Student: The target is an ECF-subfamily RNA polymerase sigma-70 factor from Oscillospiraceae. Its site mixes greasy and aromatic side chains with acidic and basic ones. How can a 64-residue minibinder cover the oily parts while satisfying the charges?

Target: MKESELVARLQAGDATALKAVVYQYGGYVYTIVKAVLGGRMAEEDVEEVAADAFANLWRVAERLDGRPGGLKAYLAATARNLSRNKLRRFTPGLPLEEGVQDPELDTPAAQLEAREQTQLLREALDELEELDREILVRHYYFYQRVNEIAQLLGLNENTVKSRLLRGRKALQKKLAERGIDHIEAV

Starting binder: MKKITEKDIEELEEIVEEAKDEFLLIQIALDMVENPEEKKKAQKSFKSYLRFLIKFIKKLEKEI

The predicted pose of the binder on its target:
């Protein structure tokens, strides 16, 4: 959905547009907040401020300026302002430097590329044998350890380990078939 | 002033489920590069990101 359509629907009070905005800009806003507060305040404060940025967007949605790029700029400014205000209350008297840039901000293009790789990875995962897929999902998604998976599925641990290895290899092969030969760390 | 309904909240909660699916795939990719420090950082960031989404939804629920 184009930004102009998102803004128009936000102005009309459409919650599905808010959903789309969080899908598109959630990582961007979180990264900005973490760049200001990370290492200085608790992780819960990062989470709270990022949530406030989107709640604030919703609260003022009717008054949004519909200019091109205005939504992203509003979210960035809101995220920075809320973060700086939070930090100031935590450390009274500390000057906040306006010119300090977030060194690892995600750009819209980088965020879009990550989503495309995620979709291709999901498609490749769907092509795996069912047991291999389930073991991968349990291990990486639910953070289950090998012994836990073995117990829950009625398998021995060596079977789970070999299936996990086999599933990763099969996934890597399917990603290569889709033109993803190198996956960089995020 | 706009209103948030319970149905809107149910639809917004899909953000959390979609994020879980995306981070599953990211965790698999990070394991393929065999970088345990980056994997740990990503897992911590992922859990924090999910909590942010949940807090956002809860803030909207208060306005029902």
């Amino acid at each position: 959905m184009k930004e102009s359509e998102l803004v128009a629907r936000l102005q009309a009070g459409d919650a599905t547009a808010l959903k789309a905005v969080v899908y598109q800009y959630g990582g961007y806003v979180y990264t900005i907040v973490k760049a200001v507060l990370g290492g200085r305040m608790a992780e819960e404060d990062v989470e709270e401020v990022a949530a406030d940025a989107f709640a604030n967007l919703w609260r003022v949605a009717e008054r949004l300026d519909g200019r091109p790029g205005g939504l992203k700029a509003y979210l960035a400014a809101t995220a920075r302002n809320l973060s700086r205000n939070k930090l100031r209350r935590f450390t009274p008297g500390l000057p906040l430097e306006e010119g300090v840039q977030d060194p690892e901000l995600d750009t819209p293009a980088a965020q879009l590329e990550a989503r495309e790789q995620t979709q291709l990875l999901r498609e490749a995962l769907d092509e795996l044998e069912e047991l291999d897929r389930e073991i991968l999902v349990r291990h990486y998604y639910f953070y289950q350890r090998v012994n836990e998976i073995a117990q829950l599925l009625g398998l021995n641990e060596n079977t789970v380990k070999s299936r996990l290895l086999r599933g990763r290899k099969a996934l890597q092969k399917k990603l290569a078939e889709r033109g993803i030969d190198h996956i960089e760390a995020v | 002033m706009k209103k948030i309904t319970e149905k809107d909240i149910e639809e917004l909660e899909e953000i959390v489920e979609e994020a879980k699916d995306e981070f599953l795939l990211i965790q698999i990719a990070l394991d393929m590069v065999e970088n345990p420090e980056e994997k740990k950082k990503a897992q911590k960031s992922f859990k924090s990101y999910l909590r942010f989404l949940i807090k956002f939804i809860k803030k909207l629920e208060k306005e029902i």

Tutor: It has to match the surface patch by patch, here using two helices. All the structures and binding effects we discuss are computed, and none is measured.

Student: How would L24K change the interaction with the target?

Tutor: It likely wouldn't change its strength, so we keep the starting design. Binder L24 rests against target V137, Y140 and Y141, whereas lysine only grazes Q111 and T118. The binder shifts, and new packing by its I28 and M32 may compensate.

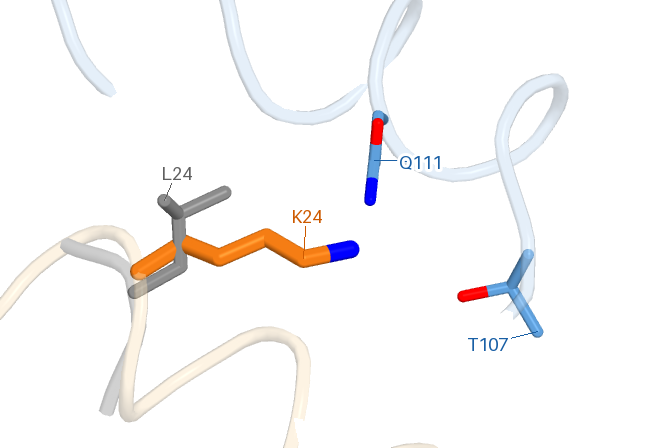
L24K near target T107 and Q111, with the old side chain overlaid in gray, the new one in orange and target residues in blue. The close-ups each come from a single predicted structure, whose polar contacts are dashed; the text goes by what most predictions agree on, which may be fewer bonds.

Student: Does K20M impair binding?

Tutor: Yes, predicted binding is severely impaired. Binder K20 lies against target Y141, and with methionine no reliable complex emerges. The charged tip may matter, but that contact alone doesn't explain so large a loss.

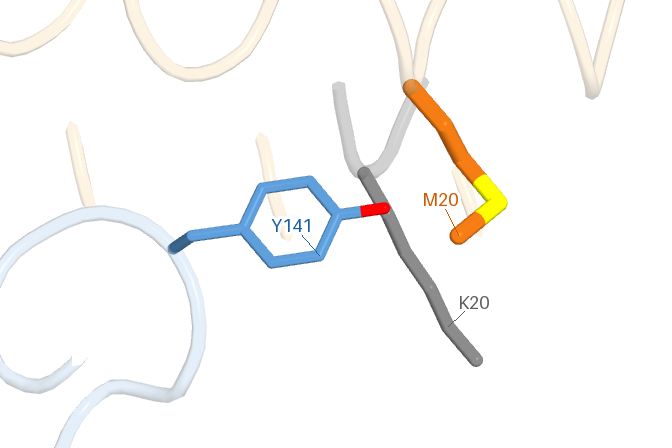
K20M beside target Y141.

Student: Quick question: does R51K make the binder bind better?

Tutor: No, predicted binding stays about the same. Arginine forms salt bridges with target E43 and E47, while lysine simply leans on E47. Those bridges seem dispensable, at least while the positive charge remains.

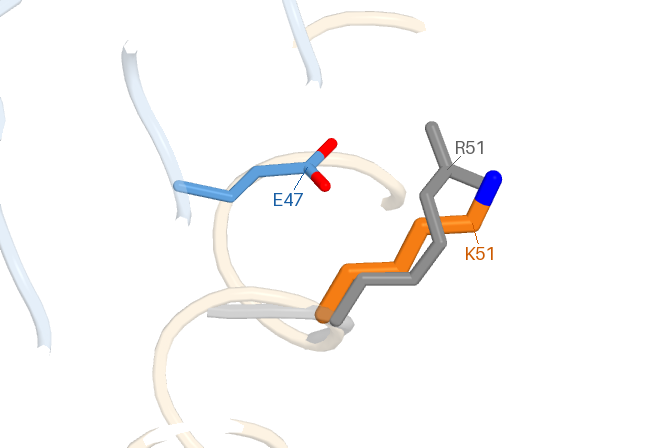
R51K overlaid beside target E47.

Student: Comment on whether L25Q+K47L favours or disfavours binding.

Tutor: It is predicted to do neither. Binder L25 nestles among target T118, L121, R122 and L125, and glutamine retains only L121. Binder position 47 makes no lasting contact either way. The thinner packing is apparently tolerated.

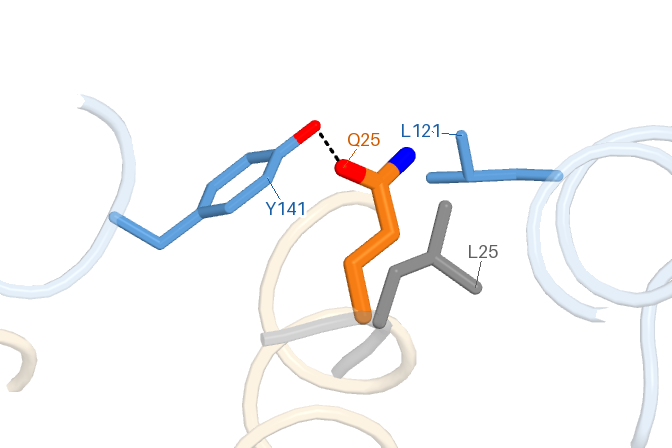
L25Q overlaid near target L121 and Y141.

Student: What happens to binding when the binder carries Q27L+L53M?

Tutor: It probably deteriorates sharply, leaving no dependable binding mode. Originally, binder Q27 only brushes target Y140, and L53 brushes target V22. Such light contacts don't explain the loss, and neither mutation can be singled out.

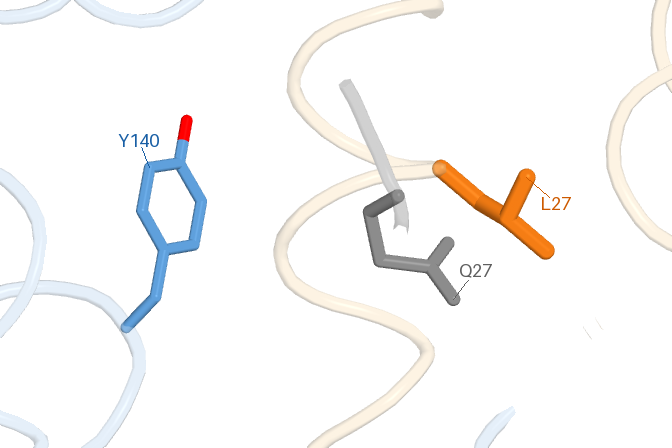
Q27L beside target Y140.

Student: How would L24V+S48K change the interaction?

Tutor: It would be expected to weaken it greatly, with no convincing placement of the binder. Besides altering L24's hydrophobic contact, it replaces binder S48, which hydrogen-bonds to target Y30 and E47. Since position 24 tolerates lysine, I suspect crowding at 48, though the pair doesn't isolate that.

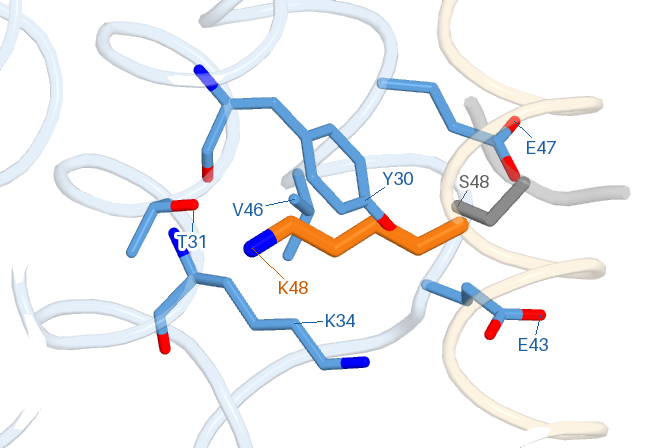
S48K laid onto the earlier pose, among target Y30, K34, E43 and E47.

Student: Does I15W+A29W impair binding?

Tutor: Yes, heavily, according to the prediction, and the complex becomes uncertain. Binder I15 sits against target K19 and V22, and A29 against target I183. Tryptophan may be too bulky for either spot, or both.

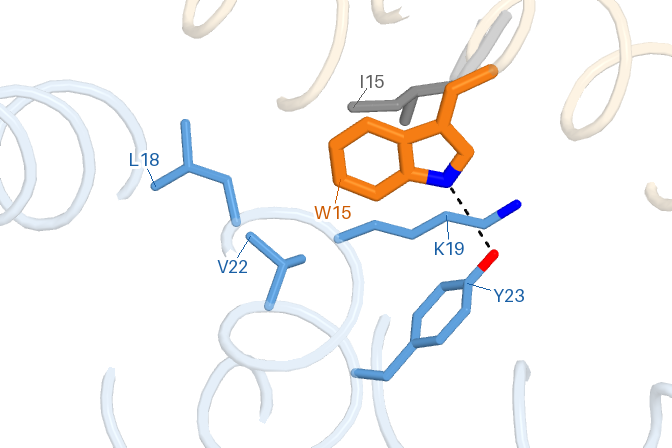
I15W among target L18, K19, V22 and Y23.

Student: Does L24I make it bind better?

Tutor: No, computed binding hardly moves. Isoleucine meets target T118 instead of V137, Y140 and Y141, while binder I28, A29 and M32 pick up contacts. As with lysine, nearby residues seem to make up the difference.

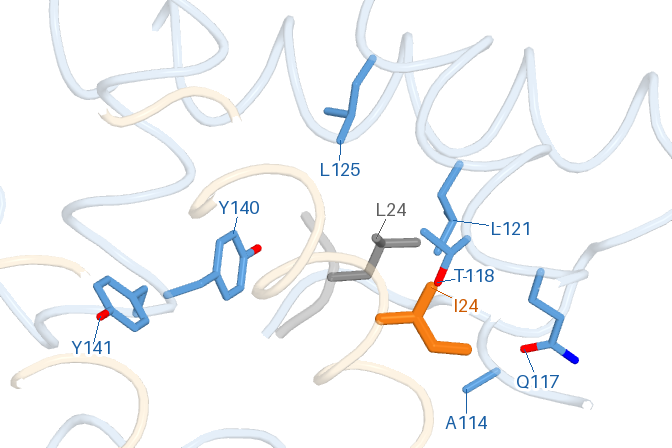
L24I with target T118, L121, Y140 and Y141 among the surrounding residues.

Student: Does L12I favour or disfavour binding?

Tutor: Neither, in the prediction. Leucine touches target L18 and K19, and isoleucine keeps only K19. The binder repositions and loses some packing through L25 and F56, but its L60 reaches target L18, perhaps offsetting that.

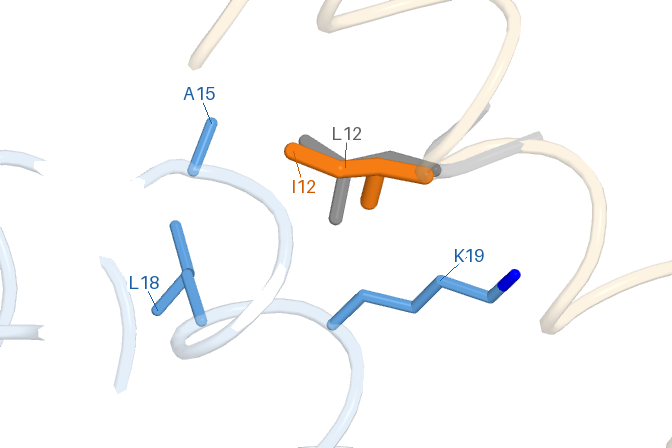
L12I overlaid near target A15, L18 and K19.

Student: What happens with E14R?

Tutor: Binding probably deteriorates badly. Binder E14 forms a salt bridge with target K19, and the arginine design has no trustworthy pose. Reversing the charge plausibly turns attraction into repulsion.

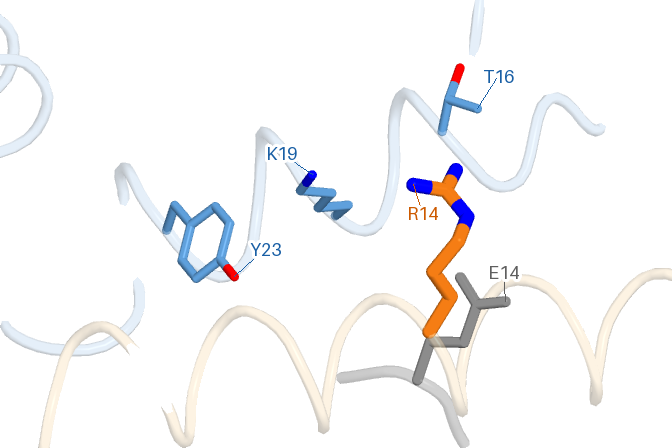
E14R near target T16, K19 and Y23.

Student: How would F56M change the interaction?

Tutor: It would weaken it, as modelled. Binder F56 fills a hydrophobic hollow lined by target L18, V22, A51, F54 and A55. Methionine loses L18 and A55, and the binder shifts. A slender, flexible chain probably fills this space less well than a ring. The starting design remains the best design so far.

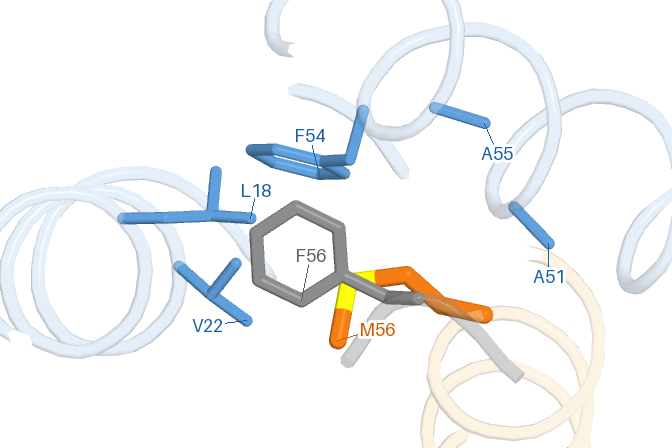
F56M among target L18, V22, A51, F54 and A55.

Student: Does E11I+M32I impair binding?

Tutor: No, it improves predicted binding, and this becomes the best design so far. Binder position 11 gives up its salt bridge to target K19 but still lies along that side chain, while binder E18 gains a bridge to it. I32 keeps methionine's contact with target L171 and adds Q172. Either mutation, or both, could supply the gain.

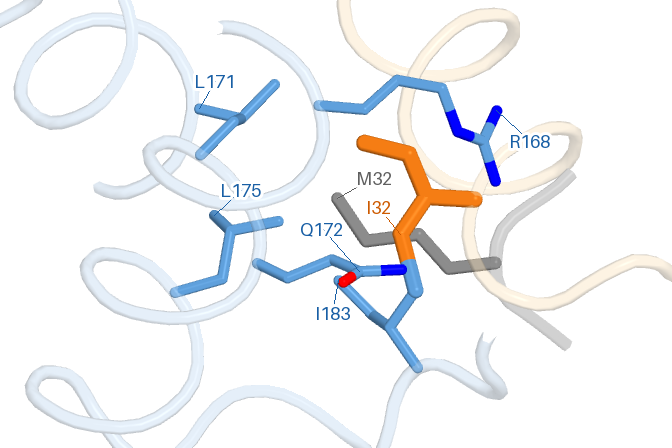
M32I near target R168, L171, Q172 and L175.

Student: Building on that design, does K2N+K59L make it bind better?

Tutor: No, it is predicted to bind far worse, with no credible docking. Binder K2 touches target G13, while K59 crosses target A51 and A55 and forms salt bridges with E48 and D52. Leaving those acids unpartnered is a likely cause, though K2N may contribute.

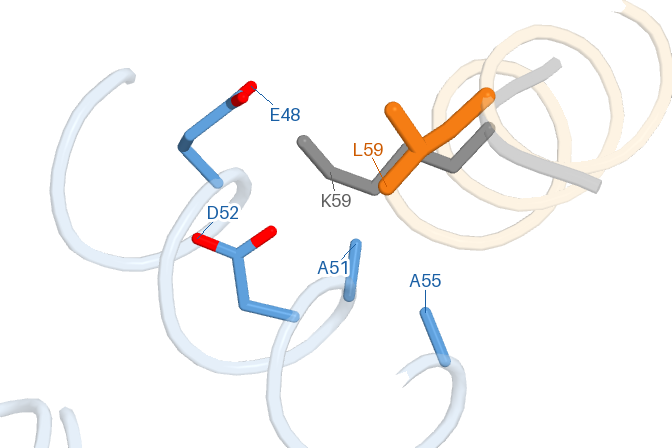
K59L laid onto the earlier pose, beside target E48, A51, D52 and A55.

Student: Comment on whether E18I favours or disfavours binding.

Tutor: It strongly disfavours predicted binding. The binder's salt bridge to target K19 at this position disappears, and isoleucine finds no stable partner. The pose moves, costing packing at binder L25, A29 and I32. With E11 already replaced, this acid may be especially hard to spare.

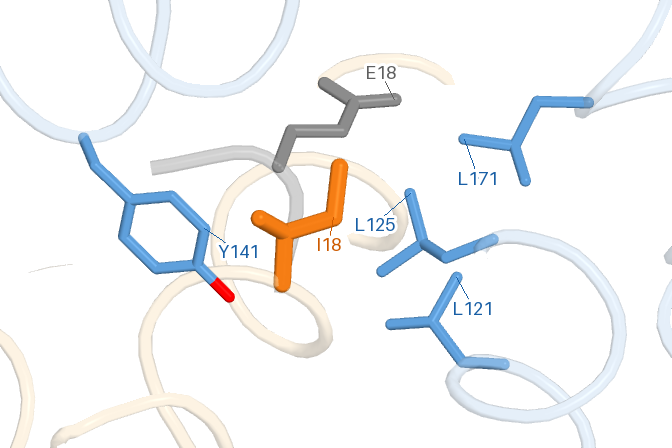
E18I overlaid on the new pose, with target L121, L125, Y141 and L171.

Student: What happens when the binder carries I32H+E63Y?

Tutor: Binding probably stays level, so neither mutation is kept. Histidine leaves target L171 and Q172 and merely skims R133, while tyrosine loses E63's salt bridge to target R59. The shifted binder may compensate through a bridge from its D21 to target R115, and packing against target Y141 and F142.

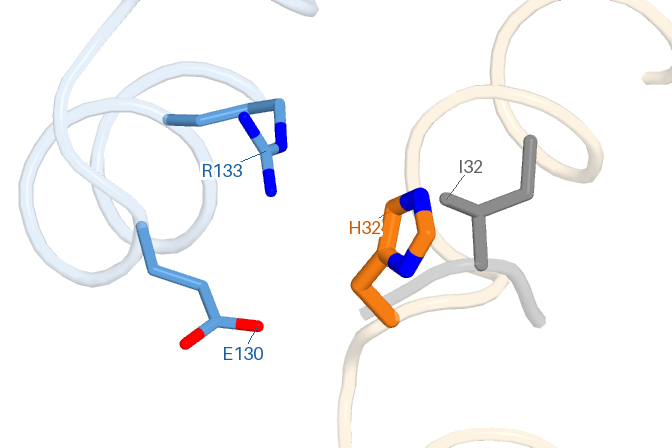
I32H overlaid near target E130 and R133.

Student: How would I15L change the interaction?

Tutor: It would strengthen it, by prediction, giving a new best design so far. Leucine keeps isoleucine's contacts with target K19 and V22 and also reaches Y23. The two are the same size, so branching farther from the backbone probably gives a better fit.

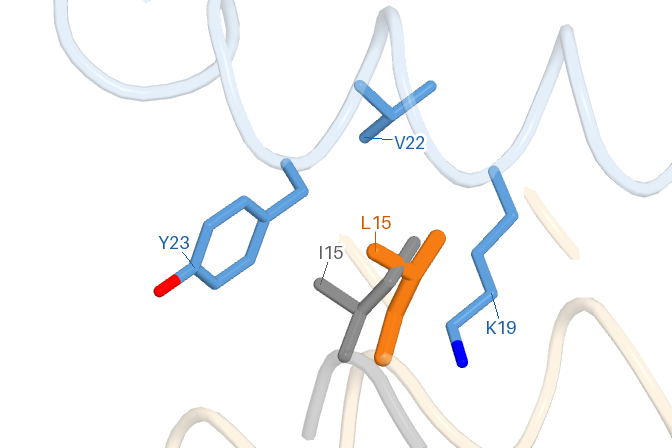
I15L against target K19, V22 and Y23.

Student: On top of that, does E34G impair binding?

Tutor: No, predicted binding is left essentially intact, though the mutation isn't kept. E34, in the binder's loop, hydrogen-bonds to target H182 and the backbone of I183. Glycine loses these bonds, and binder Y49 loses target V186. Such contacts with the target's tail may contribute little.

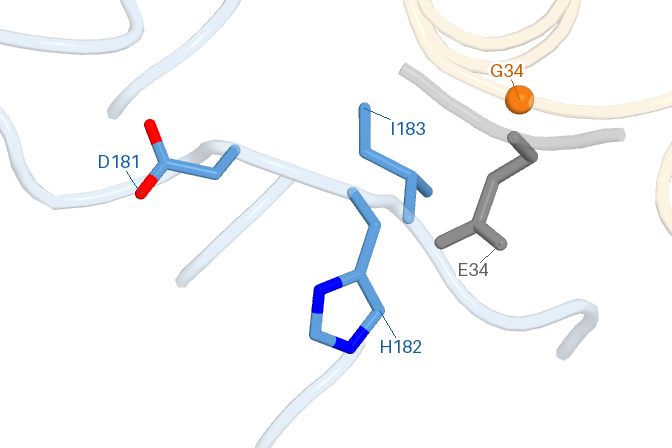
E34G beside target D181, H182 and I183.

Student: Which design is best overall?

Tutor: The one carrying E11I+I15L+M32I. Its modelled interface is confident, and it is predicted to bind far better than the start.

Final binder: MKKITEKDIEILEELVEEAKDEFLLIQIALDIVENPEEKKKAQKSFKSYLRFLIKFIKKLEKEI

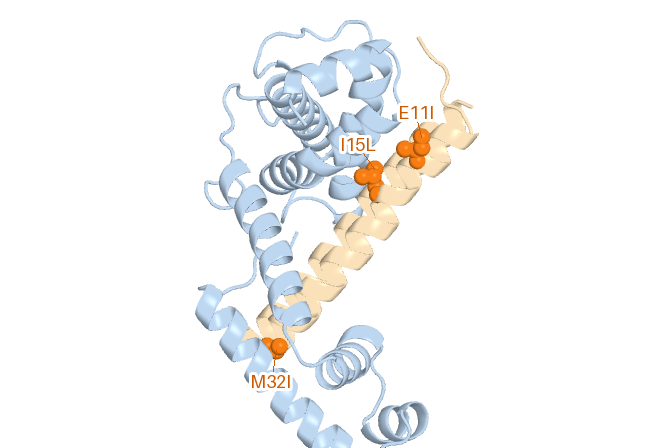
The final complex, with the target pale blue, the binder pale orange and the side chains changed from the start as orange spheres.

Student: So what does this target want from a binder?

Tutor: The predictions favour hydrophobic packing flanked by complementary charges. On the binder's first helix, they favour acids at 14 and 18 facing target K19, and leucine at 15 against V22 and Y23. Isoleucines at 11 and 32 help as a pair, and lysine at 20 is worth retaining.

On the second helix, they favour phenylalanine at 56 in the hollow around target V22 and F54. Binder Y49 and F52 also pack extensively, near target Y30, though neither is varied here. A small polar residue at 48 and lysine at 59, facing target E48 and D52, look suitable, but that evidence comes from paired mutations.

Binder positions 12, 24, 25, 34 and 51 tolerate certain substitutions without predicted gain. The predictions argue against removing or reversing the acids at 14 and 18, putting methionine at 20 or 56, combining tryptophans at 15 and 29, or pairing leucine at 27 with methionine at 53.